Side-chain changes in a nanobody against a Dysosmobacter protein

The target was a helix-hairpin-helix domain-containing protein from Dysosmobacter sp., possibly a single domain of it: MGKRIAAVMEALGIRQVSDLVGRDPEELYRQECLLKGFQEDRCALYVWRTAVYYAEHPEPEAEKLKWWHWKDRPYPPAKEGEQP

The starting nanobody, numbered sequentially along its chain, was: QVQLVESGGGLVQAGDSLTLSCAASGRTDDIATVGWFRQHPGKEREFVASIEVFFGFPYYADSVKGRFTISRDDVKNMVYLQMNSLKPEDTAVYYCAATDYFMDYRTEDYYDYWGQGTQVTVSS

All structures and outcomes described here came from computation, and none has been verified by measurement.

The first design combined D29→S, Y101→G and Y105→F. The nanobody's Y101, in CDR3, had rested against target residues A62, L65 and K66, while D29 only grazed the target's W67 and Y105 its L65. Predicted binding was far weaker, with no reliable placement on the target. Glycine removes the ring and loosens the backbone, making it a plausible but unproven cause.

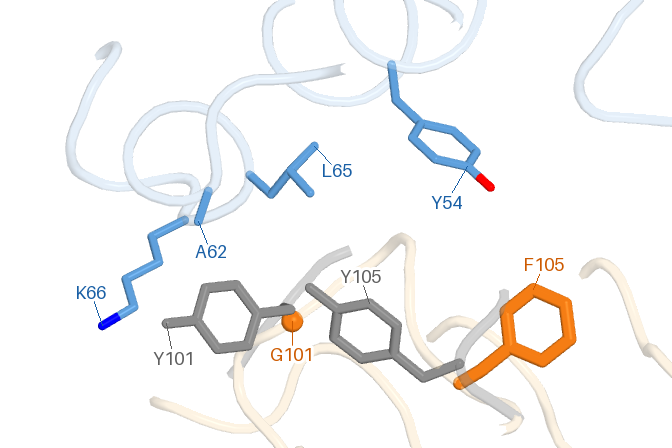
Y101→G and Y105→F overlaid on the earlier pose, with old side chains gray, new ones orange, and target residues Y54, A62, L65 and K66 blue. The close-ups each come from a single predicted structure, whose polar contacts are dashed; the text goes by what most predictions agree on, which may be fewer bonds.

Next came D30→S and M103→F. D30, in CDR1, had leaned on the target's W68, and M103 on its Y54 and L65. This pair also gave much weaker predicted binding. The model found no convincing complex, leaving no contacts to explain why.

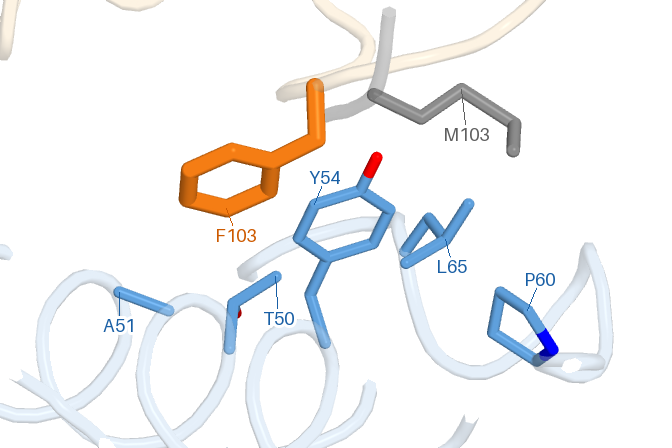
M103→F with target residues T50, A51, Y54 and L65.

D30→I again altered the neighbor of the target's W68, this time alongside F102→I. F102 had covered the target's helical T50, A51 and Y54 and made a backbone-to-backbone hydrogen bond with L65. Predicted binding fell sharply. I102 kept that bond but touched V47, T50 and W67, I30 found no stable partner, and the nanobody's F57 lost the target's L20. The backbone bond evidently could not make up for the altered packing.

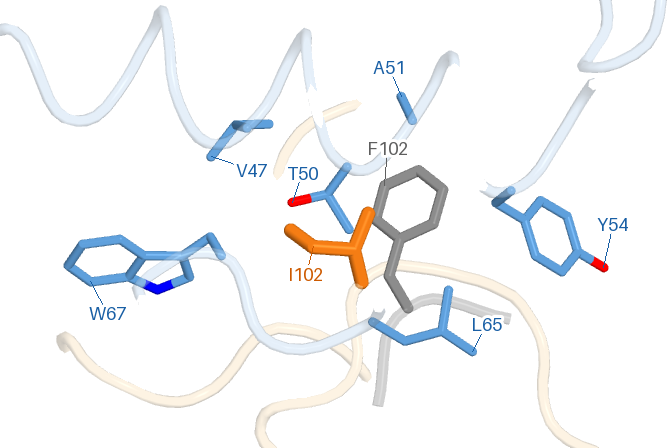
F102→I with target residues V47, T50, A51, Y54, L65 and W67.

Another design joined D29→N and D30→G, beside the target's W67 and W68, with F55→I in CDR2. F55 had nestled among the target's I5, M9, V47, W48 and A51. The result was far weaker predicted binding. The nanobody adopted a different pose, with N29 hydrogen-bonding to the target backbone at Y54, A55 and H57, and I55 only brushing I5. Isoleucine may have been too small for that hydrophobic pocket, though the CDR1 substitutions could also have driven the shift.

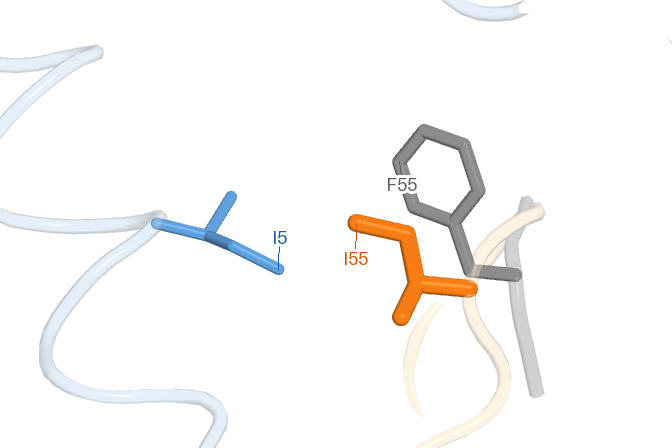
F55→I near target residue I5, with the old binder overlaid on the new pose.

D100→Y and Y101→E changed adjacent CDR3 residues, the first touching the target's W68 and the second its A62, L65 and K66. Predicted binding was weaker. Both new side chains kept the same partners, so contacts alone did not explain the loss. A charged glutamate may have suited the nonpolar A62 and L65 poorly.

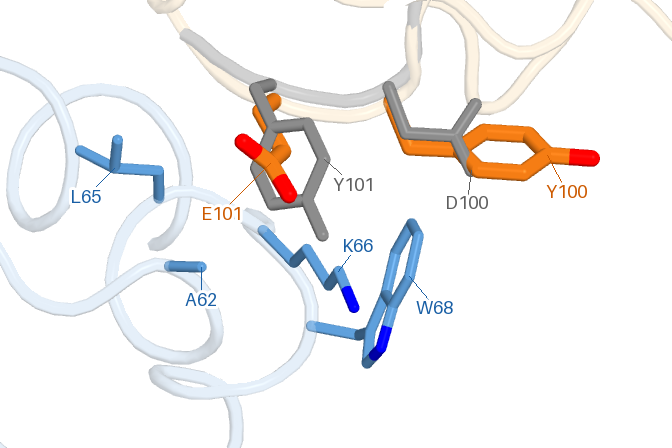
Y101→E and D100→Y with target residues A62, L65, K66 and W68.

Y101→L and F102→N replaced the rings lying against the target's A62, L65 and K66 and its T50, A51 and Y54, respectively. Predicted binding became much weaker, and no dependable pose emerged. Polar asparagine was the likelier culprit, since burying an amide without hydrogen-bond partners is costly.

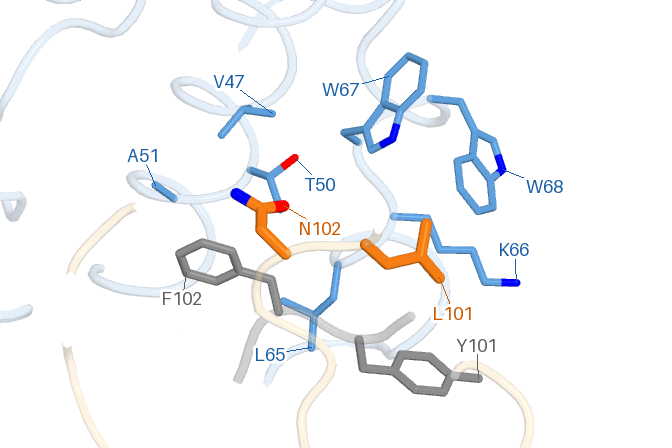
F102→N and Y101→L with target residues including T50, A51, L65 and K66.

In CDR2, F54→I was paired with F55→M. The nanobody's F54 had sat against the target's V47 and W67, next to the pocket holding F55. The model predicted far weaker binding and could not settle on a complex. Both replacements were hydrophobic, suggesting that the size or flatness of at least one ring mattered too.

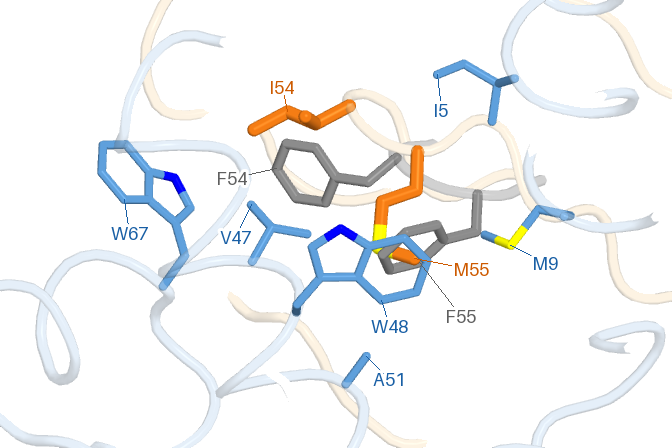
F55→M and F54→I with target residues I5, M9, V47, W48, A51 and W67.

The next design carried D100→E, M103→Y and Y110→E. D100 had touched the target's W68 and M103 its Y54 and L65, while Y110 had no lasting contact. Predicted binding dropped steeply. E100 and Y103 kept those neighbors and E110 gained none, so the contacts left the loss unexplained.

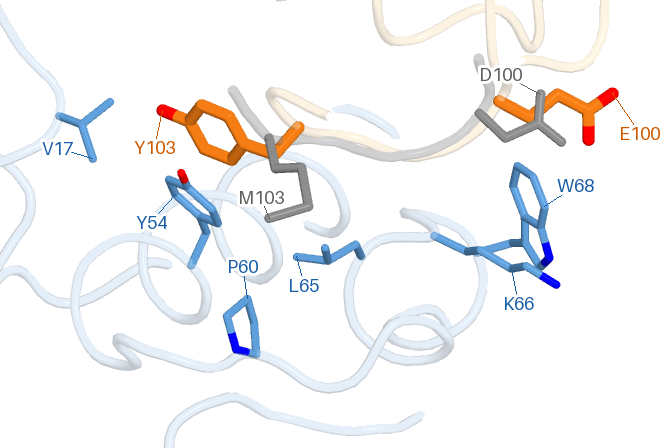
M103→Y and D100→E with target residues including Y54, L65 and W68.

F102→M and M103→F swapped two side chains, the ring on the target's T50, A51 and Y54 and the methionine on its Y54 and L65. Predicted binding was about the same, and the starting sequence remained the current lead. F103 took over the ring's former patch, while M102 touched T50 and preserved the backbone bond to L65. The nanobody's D100 gained a salt bridge with the target's K66, but F55 lost I5 and F57 lost L20. Apparently either position could supply the ring.

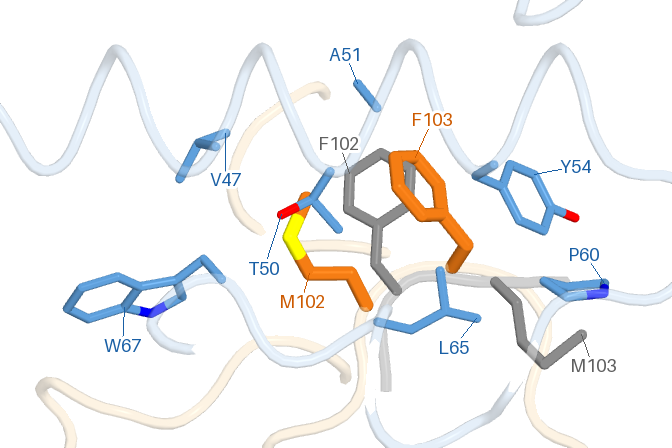
F102→M and M103→F with target residues including T50, A51, Y54 and L65.

The same swap, F102→M and M103→F, was then combined with Y105→R, where tyrosine had only skimmed the target's L65. Predicted binding was stronger, and this design became the current lead. The swapped residues sat as in the preceding design, and R105 now lay against L65. Arginine was the only difference between the two, so it earned the credit in this setting. Its long stem may have packed against the leucine while its charge stayed exposed.

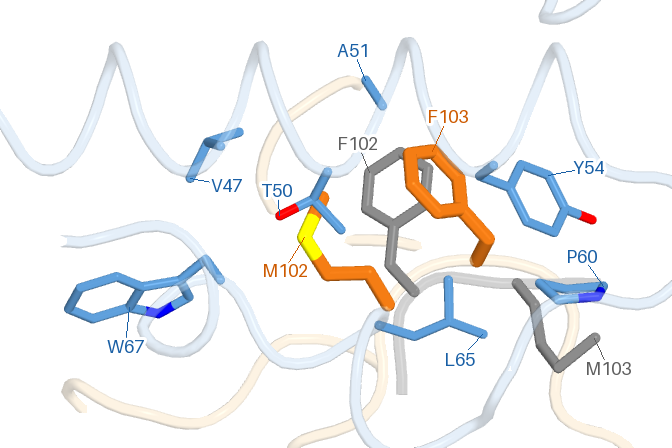
F102→M and M103→F with target residues including V47, T50, A51, Y54 and L65.

On that lead, F55→M and F103→D replaced the ring among the target's M9, V47, W48 and A51 and the one on its T50, A51 and Y54. Much weaker predicted binding followed, without a trustworthy pose. Losing either ring could have hurt, and aspartate would have brought a charge onto a largely nonpolar surface.

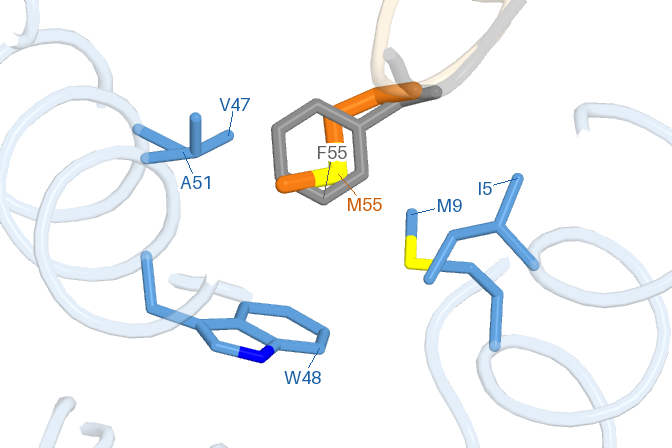
F55→M with target residues I5, M9, V47, W48 and A51.

F55→Y, F57→Y and Y110→F each added or removed a hydroxyl. F55 had filled its pocket, F57 had touched the target's M9, Q16 and V17, and Y110 had grazed A62. Predicted binding was far weaker, and the model offered no firm placement. An enclosed CDR2 ring may have had no room or partner for a hydroxyl, although no substitution was isolated.

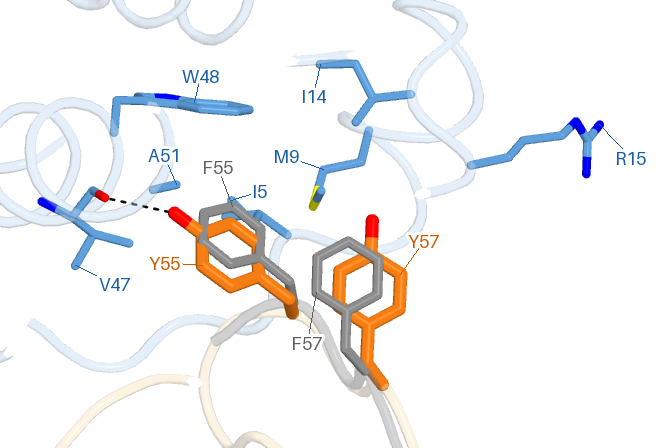
F55→Y and F57→Y with target residues including I5, M9, I14, V47 and W48.

D30→S returned, at the contact with the target's W68, together with A32→S and E108→A, whose original residues had no consistent partners. Predicted binding was essentially unchanged, and the lead was kept. S30 still met W68, S32 brushed W67, and A108 stayed clear. Serine at 30 and phenylalanine at 103 coexisted here, so their earlier poor showing probably depended on the surrounding sequence.

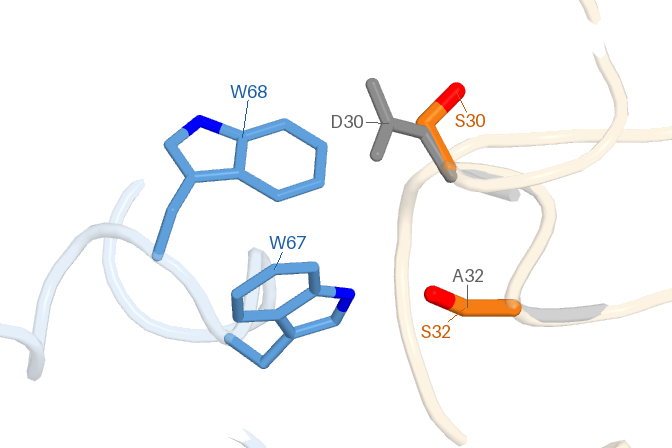
D30→S and A32→S with target residues W67 and W68.

T99→S and D104→A shortened two CDR3 side chains. T99 had made no regular contact, and D104 by now only grazed the target's Y54. Predicted binding grew stronger, making this the current lead. Neither new residue touched the target steadily, but F55 regained I5, Y101 picked up L65 and M102 reached V47, while F103 lost T50. The pair may have helped indirectly by letting the loop settle more closely.

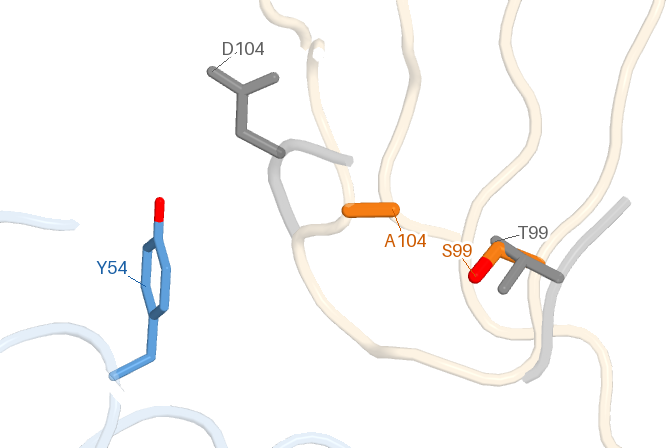
D104→A and T99→S with target residue Y54.

F57→E, D100→F and F103→K followed. F57 had lain on the target's M9, I14, Q16 and V17, D100 on W68, and F103 on V17, A51 and Y54. The design had far weaker predicted binding and no credible pose. Putting charges on two mostly hydrophobic patches was a likely reason, though phenylalanine at 100 may have contributed.

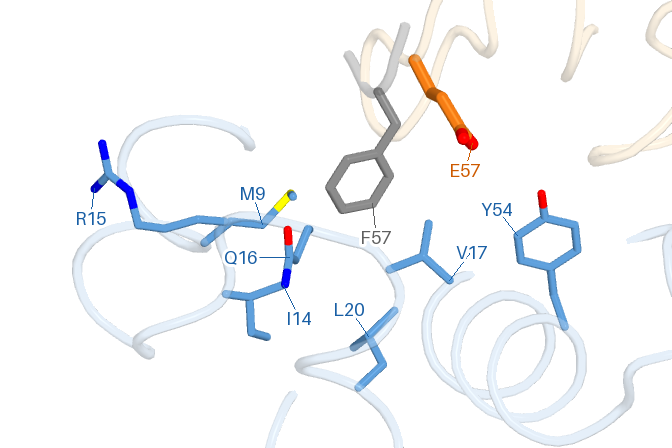
F57→E with target residues including M9, I14, Q16 and V17.

Y101→L was paired with T107→R. Y101 had rested on the target's A62, L65 and K66, whereas T107 had no steady partner. Predicted binding held about level, and the lead stayed in place. L101 kept all three contacts and R107 made none. Leucine thus seemed adequate here, adding to the suspicion that F102→N had caused the earlier loss.

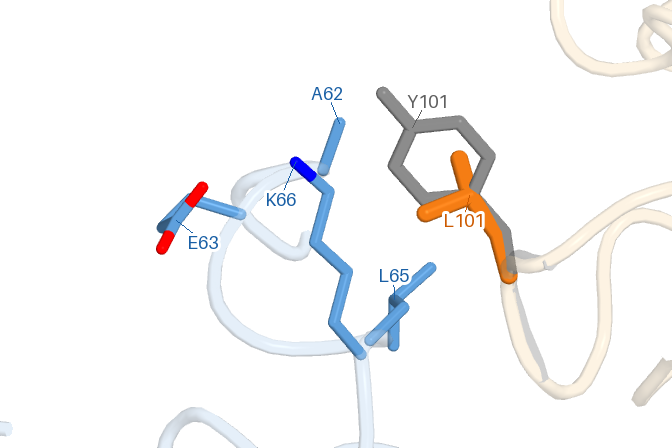
Y101→L with target residues A62, E63, L65 and K66.

The best design overall carried T99→S, F102→M, M103→F, D104→A and Y105→R, and its predicted binding was far stronger than the starting nanobody's. Its sequence was: QVQLVESGGGLVQAGDSLTLSCAASGRTDDIATVGWFRQHPGKEREFVASIEVFFGFPYYADSVKGRFTISRDDVKNMVYLQMNSLKPEDTAVYYCAASDYMFARRTEDYYDYWGQGTQVTVSS

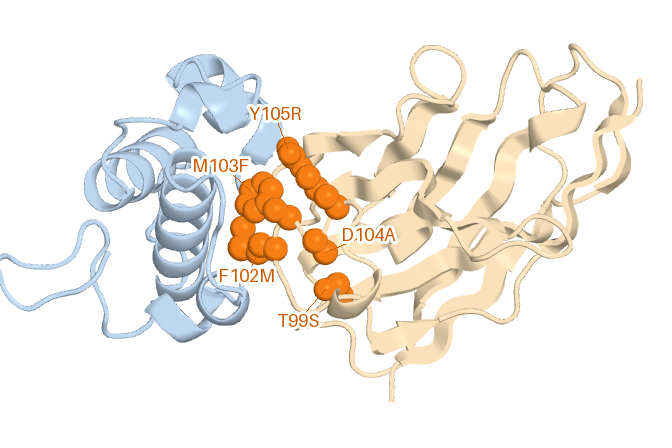
The whole final complex, with the target pale blue, the nanobody pale orange, and side chains that differ from the start as orange spheres.

The predictions favored a hydrophobic core with three CDR2 phenylalanines: F54 on the target's V47 and W67, F55 among I5, M9, V47, W48 and A51, and F57 on M9, I14, Q16 and V17. In CDR3, they favored tyrosine or leucine at 101 against the target's A62, L65 and K66, methionine at 102 with its backbone bonded to L65, and phenylalanine at 103 over V17, A51 and Y54. Arginine suited 105, where it ended up packing against and hydrogen-bonding to the target's Y54, and small residues at 99 and 104 helped as a pair. Beside the target's W68, position 30 accepted aspartate or serine, while every design replacing D100 fared worse.

The changes to avoid, judging from predictions on combined substitutions, were replacing the CDR2 rings, even with tyrosine, putting glycine at 101, and placing polar or charged side chains at 57 or 101 through 103.